Scientist: What surface does the binder cover on this MJ0042 family finger-like domain-containing protein from Alphaproteobacteria?
The target sequence is MIDEKVKIKCTKCSQVFRERAQRIRNGFQTNCQHCNRLITFDVSSEDRNIRRALMSAKEIRATLEARPKAESVPQASAGDRSQF
The starting minibinder is SSPREEARAALREQMRAQKADPRIFRRNLEYFFRVLGDPNASPEALEEARLLAESQYDMARNMLAAQGLPEVIRRLSKREILEVLLEVAEELS

Folding the sequences together gives this model.
Amino acid sequence: MIDEKVKIKCTKCSQVFRERAQRIRNGFQTNCQHCNRLITFDVSSEDRNIRRALMSAKEIRATLEARPKAESVPQASAGDRSQF
Amino acid sequence: SSPREEARAALREQMRAQKADPRIFRRNLEYFFRVLGDPNASPEALEEARLLAESQYDMARNMLAAQGLPEVIRRLSKREILEVLLEVAEELS
Repeated sequence: MIDEKVKIKCTKCSQVFRERAQRIRNGFQTNCQHCNRLITFDVSSEDRNIRRALMSAKEIRATLEARPKAESVPQASAGDRSQF
Repeated sequence: SSPREEARAALREQMRAQKADPRIFRRNLEYFFRVLGDPNASPEALEEARLLAESQYDMARNMLAAQGLPEVIRRLSKREILEVLLEVAEELS
């Protein structure tokens, strides 16, 4: 499980909050924890902070994926559809 | 039904109020439902789709709460809320 977080700066209120790298993927949307504005993580975003967060999260996930592959065969336990 | 129609109206109003881009919601939810219906989807695709759907569900819950509809959240399943969100996103696209 990817537990590392990435810092996100809201361009409306300038406050910083953290979000798990696992969740920060192209298409991810969340509300700023301070001002509640909608923040959309899109690879084509004009916001440099959003593009940087996407890249950082991708790098974190790639690093952790490489380590588990070197040690063992990945498990597919997260493929359960029943929660929907 | 009444809870579903209340959710639809609330989500429409909130997407407009937040100036949300309905195409992002539509893209995410179409991907999720496509993966959910694919018996050959890889575990990796299922996990990615699940995470995107969870983010969309969190947004929908926040939108419904902002419209004062906590009972709607309890009366509809997560899947039903995501279906309504997709319908609204299609309408506004």

Colleague: Its second and third helices cover the target's Gly27 to Asn31 strand and nearby Gln22, Arg23, Arg25 and Asp42, with further contacts to the target's tail. Every structure and outcome here is a computational estimate, not a measurement.

Scientist: Can you tell me whether the binder mutations Arg50Gln/Lys78Arg damage the interface?

Colleague: No, predicted binding holds. Gln50 loses arginine's contact with target Phe84, while Arg78 keeps lysine's and binder Arg79 gains one. Other tail contacts vanish, suggesting they matter little. The start remains the working design.

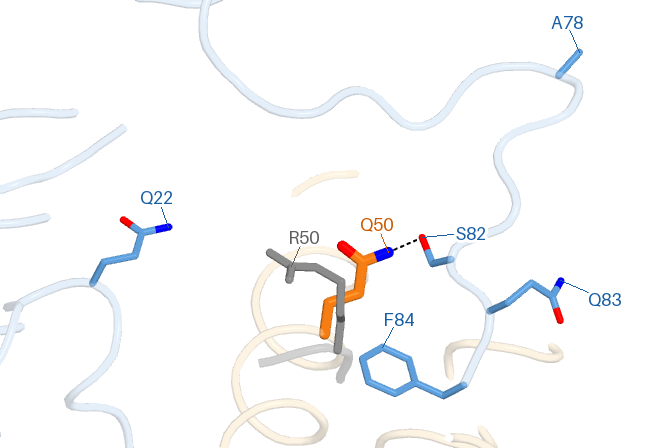
Arg50Gln near target Gln22 and Phe84, with the old side chain gray, the new orange and target residues blue. Each close-up shows one of several predicted models, with close polar atoms joined by dashes; a bond that most other predictions lack is treated as absent in the text.

Scientist: Good or bad for binding: Arg50His/Gln56Ile?

Colleague: Very bad, with no reliable complex predicted. Arg50 touches target Phe84, and Gln56 hydrogen-bonds to target Gln29, which isoleucine's side chain cannot do. Either mutation could be responsible.

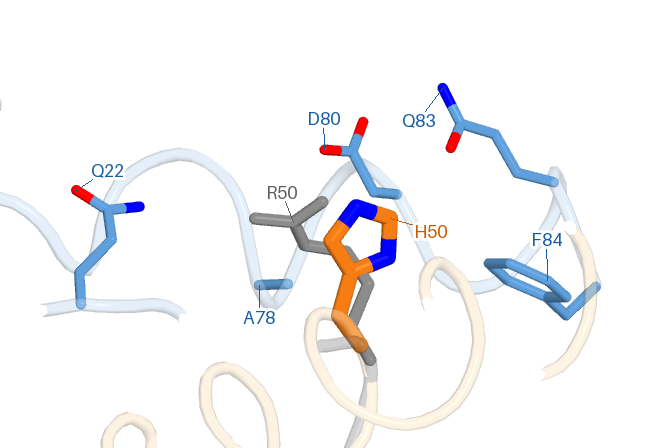
Arg50His near target Gln22, Asp80 and Phe84.

Scientist: Is Ile24Tyr/Arg27Glu likely to hurt the interaction?

Colleague: Yes, it likely hurts badly, leaving the binder's placement uncertain. Ile24 rests against target Gln29 and Thr40, where tyrosine may be too large. Arg27 forms a salt bridge with target Asp42, which glutamate would tend to repel.

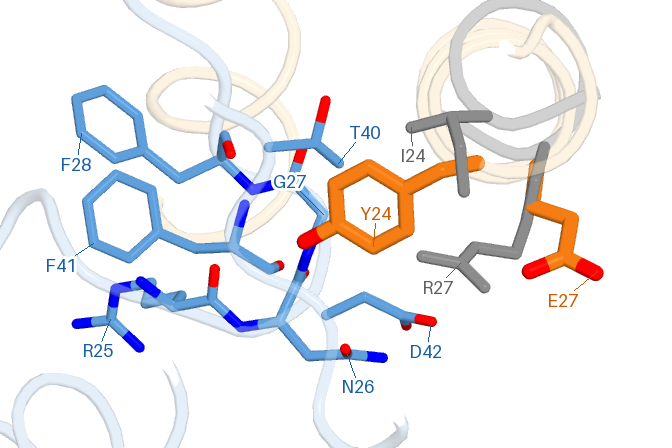
Ile24Tyr/Arg27Glu laid onto the earlier pose, near target Gly27, Thr40 and Asp42.

Scientist: State how Leu29His/Val84Ile alters the interaction.

Colleague: The predicted interaction is enhanced, and this becomes the working design. Neither position steadily touches the target, before or after. Binder Gln18 gains hydrogen bonds to the backbone of target Asn36 and Leu38, while Gln56 loses its bond to target Gln29. The effect seems indirect, and neither mutation can be credited alone.

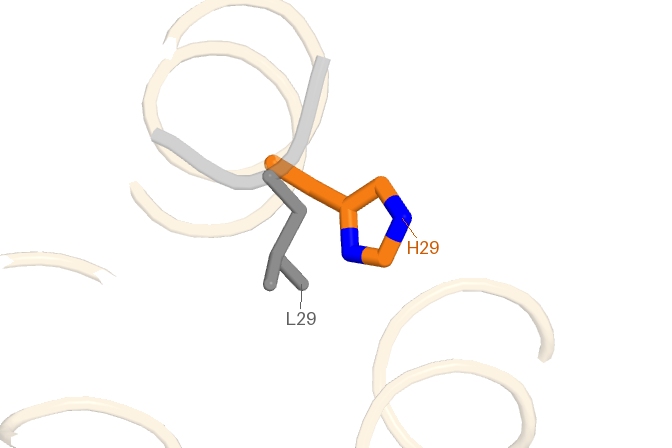
Leu29His, with no target residue close enough to draw.

Scientist: Does Leu36Ile damage the interface?

Colleague: Yes, binding likely suffers, so Leu36 stays. Neither side chain makes a lasting target contact, though binder Ile24 loses touch with target Gln29. Isoleucine's branching near the backbone may unsettle the second helix, but the contacts offer no clear explanation.

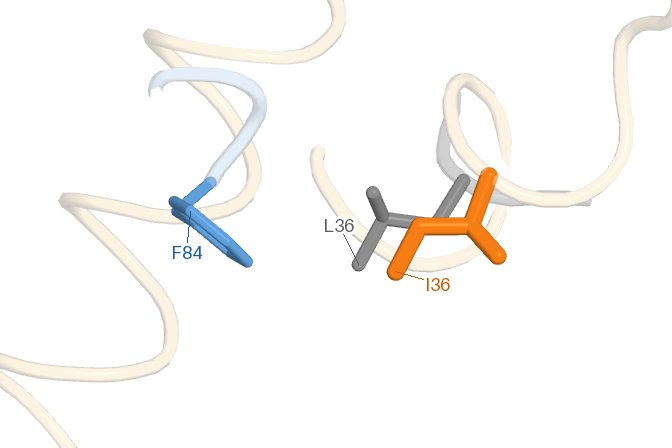
Leu36Ile near target Phe84.

Scientist: Good or bad: Leu52His/Arg79Met?

Colleague: Very bad, as the prediction finds no dependable arrangement. Leu52 lies against target Gly27, whose lack of a side chain lets a nonpolar group approach closely. Arg79 has no regular target partner here, so I suspect the polar histidine, though the pair cannot settle that.

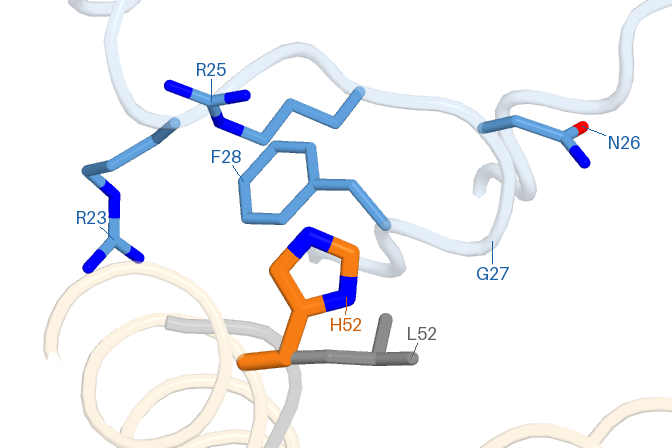
Leu52His near target Asn26, Gly27 and Phe28.

Scientist: Is Asn28Phe/Glu48Ser likely to hurt?

Colleague: Yes, severely, with no convincing fit predicted. Asn28 hydrogen-bonds to the backbone of target Gly27, which a phenyl ring cannot do. Glu48 lies along target Arg25, and serine lacks its reach and complementary charge. Both losses could contribute.

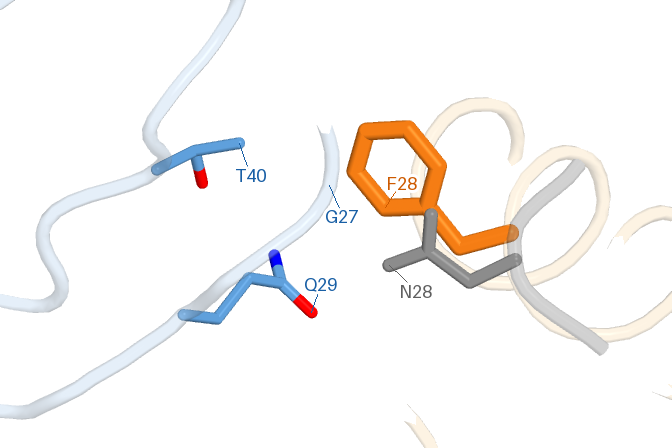
Asn28Phe near target Gly27, Gln29 and Thr40.

Scientist: How does Ala20Asp alter the interaction?

Colleague: It is greatly diminished in the prediction, and the docking becomes unreliable. Ala20 sits in a loop and only grazes target Leu38. A charge beside that greasy side chain may be costly, though so slight a contact explains little.

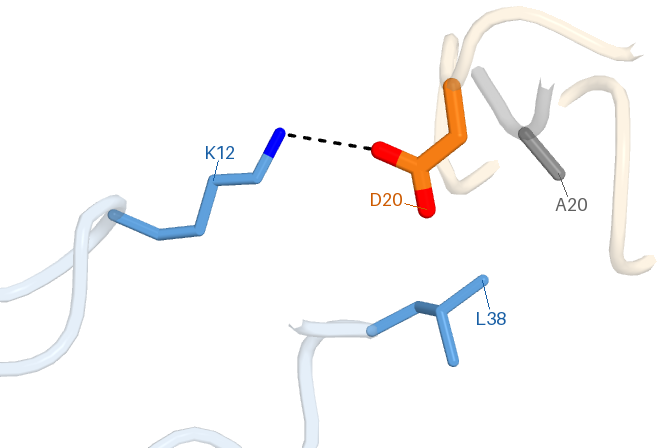
Ala20Asp near target Lys12 and Leu38.

Scientist: Can you tell me whether Gln56Phe damages the interface?

Colleague: Yes, binding likely suffers greatly, and no trustworthy complex emerges. Gln56 only brushes target Gln29 in the working design, so crowding by the ring seems likelier than the loss of a valuable contact.

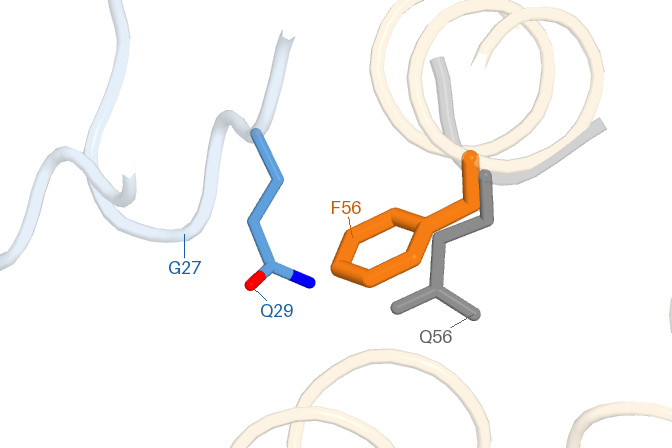
Gln56Phe laid onto the earlier pose, near target Gly27 and Gln29.

Scientist: Good or bad: Arg27Tyr/Asp38Tyr?

Colleague: Very bad, with the predicted binding mode left unresolved. Tyrosine cannot replace Arg27's salt bridge to target Asp42, while loop residue Asp38 has no stable target contact to lose. That points toward position 27 without isolating it.

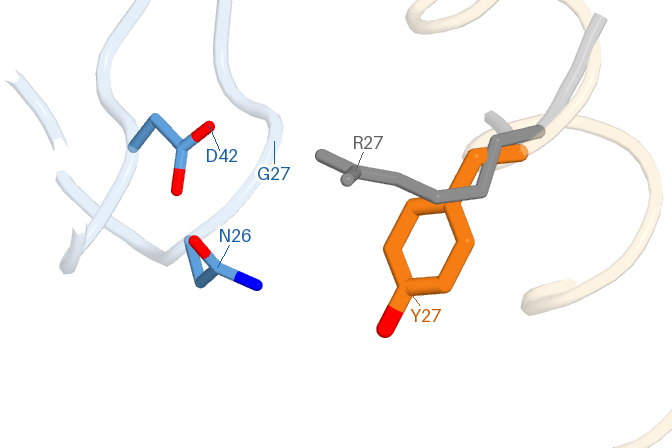
Arg27Tyr near target Asn26, Gly27 and Asp42.

Scientist: Is Asn28His likely to hurt the interaction?

Colleague: Yes, it likely hurts a great deal, leaving no well-defined placement. Histidine can form hydrogen bonds, but its ring probably cannot match the fit of asparagine's small amide against the backbone of target Gly27.

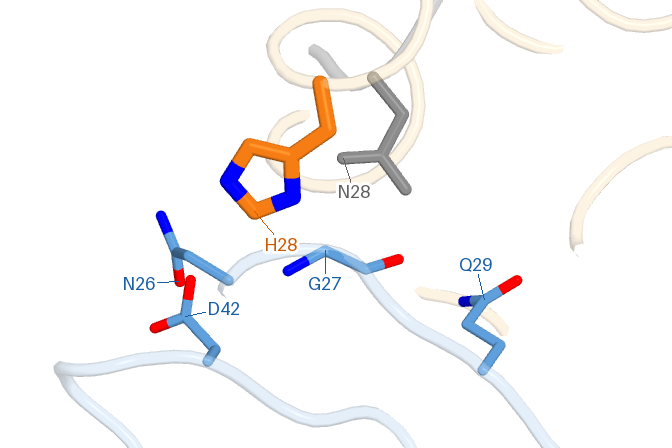
Asn28His near target Asn26, Gly27 and Gln29.

Scientist: State how Gln56Asn alters the interaction.

Colleague: Predicted binding is enhanced, making this the working design. The shorter amide gives up the glancing contact with target Gln29. Meanwhile binder Ile24 reaches target Gly27, Arg27 hydrogen-bonds to target Asn26, and Leu52 meets target Phe28, although binder Gln18 and Asn62 lose some contacts. Trimming this side chain may let the helices settle closer.

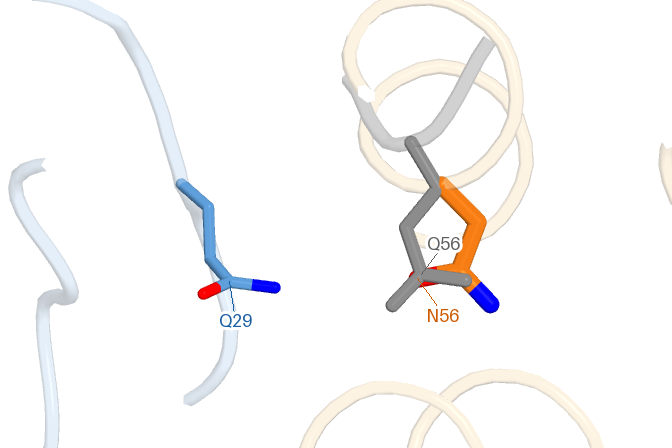
Gln56Asn near target Gln29.

Scientist: Does Ser55Gly damage the interface?

Colleague: Yes, predicted binding suffers heavily. Ser55 nestles against target Phe28 and hydrogen-bonds to the backbone of target Gln29, whereas glycine only skims Gln29. The contacts just gained by binder Ile24, Arg27 and Leu52 also disappear. Glycine removes the hydroxyl and may loosen the helix too.

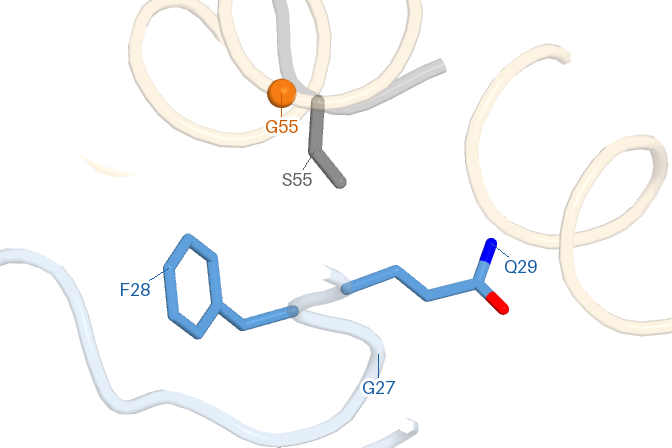
Ser55Gly near target Gly27, Phe28 and Gln29.

Scientist: Good or bad: Leu52His by itself?

Colleague: Very bad, by prediction. Histidine trades leucine's packing against target Gly27 and Phe28 for a hydrogen bond to the backbone of target Asn26, and binder Leu51 loses target Arg25. One polar bond apparently cannot replace that snug nonpolar fit.

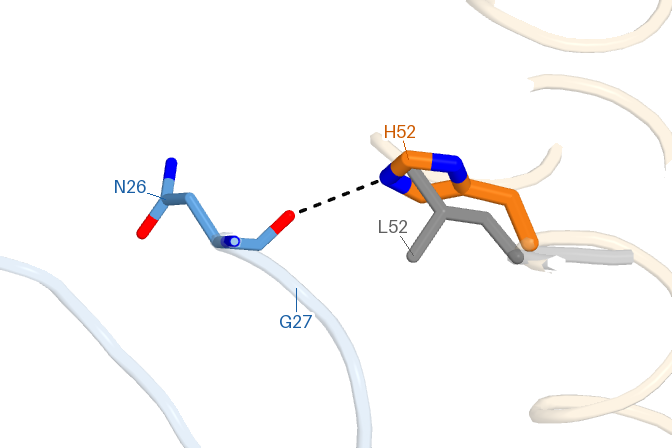
Leu52His near target Asn26 and Gly27, with the old binder laid onto the new pose.

Scientist: Is Gln18Ser/Leu52Glu likely to hurt?

Colleague: Yes, badly, with no credible complex predicted. Serine is probably too short for Gln18's hydrogen bond to the backbone of target Leu38. Glutamate puts a charge where Leu52 covers target Gly27 and Phe28. Their separate effects are unknown.

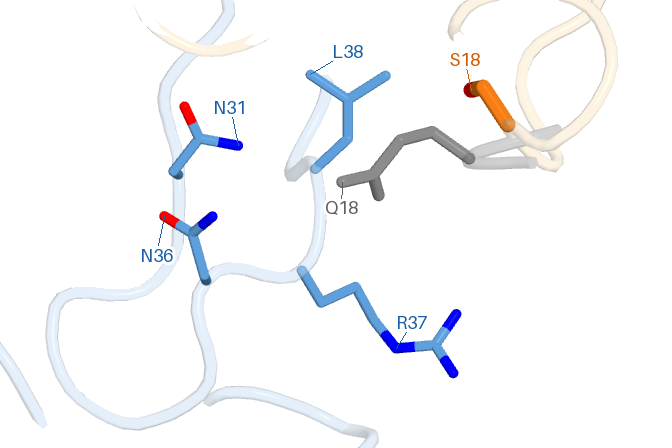
Gln18Ser laid onto the earlier pose, near target Asn36, Arg37 and Leu38.

Scientist: How does Glu47Leu/Leu51Phe alter the interaction?

Colleague: It leaves predicted binding about the same. Leu47 swaps glutamate's hydrogen bond to target Gln22 for contact with target Pro74. Phe51 keeps leucine's contacts with target Gln22 and Arg25, adding Arg23, Gln75 and Ala76. However, binder Gln18 loses its bond to target Leu38, and Leu52 loses target Phe28. Gains and losses may cancel, and the working design stays.

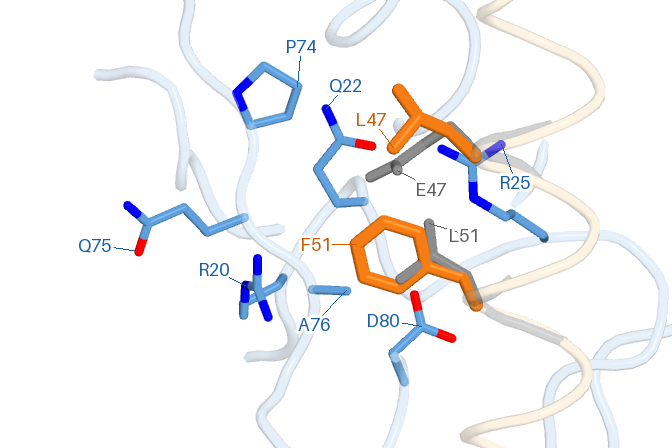
Glu47Leu/Leu51Phe near target Gln22, Arg25 and Pro74, with the old binder laid onto the new pose.

Scientist: Which design comes out best?

Colleague: The one carrying Leu29His/Val84Ile/Gln56Asn, predicted to bind far better than the start, with a confidently modelled interface.
Its sequence is SSPREEARAALREQMRAQKADPRIFRRNHEYFFRVLGDPNASPEALEEARLLAESNYDMARNMLAAQGLPEVIRRLSKREILEILLEVAEELS

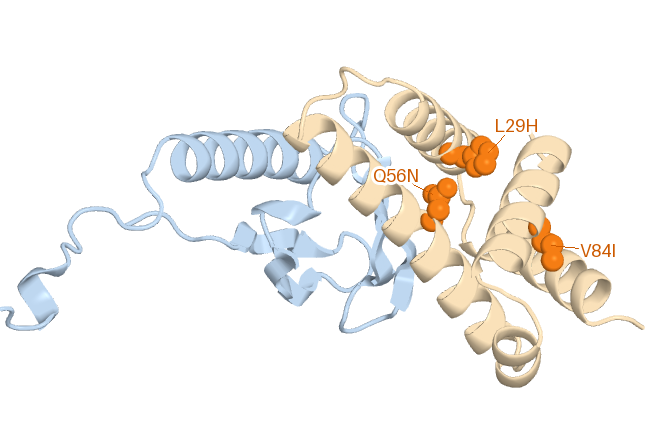
The final complex, with the target pale blue, the binder pale orange and the mutated side chains as orange spheres.

Scientist: What does this target want from a binder?

Colleague: The predictions favor a close fit along the target's Gly27 to Gln29 stretch. On the binder, that means nonpolar Leu52 for packing, and small polar Asn28 and Ser55 to bond with the target backbone. Short Asn56 is preferred to glutamine or phenylalanine.

Around that center, binder Ile24 supplies packing and Gln18 bonds to the backbone of target Leu38. Binder Arg27, Glu48 and Asp58 pair with target Asp42, Arg25 and Arg23, respectively, though none of these is tested alone. Positions 47 and 51 tolerate larger nonpolar area when changed together, and extra contacts with the target's tail bring no clear predicted benefit.

The predictions argue against rings at binder positions 28 and 56, histidine or probably a charge at 52, glycine at 55, aspartate at 20 and isoleucine at 36.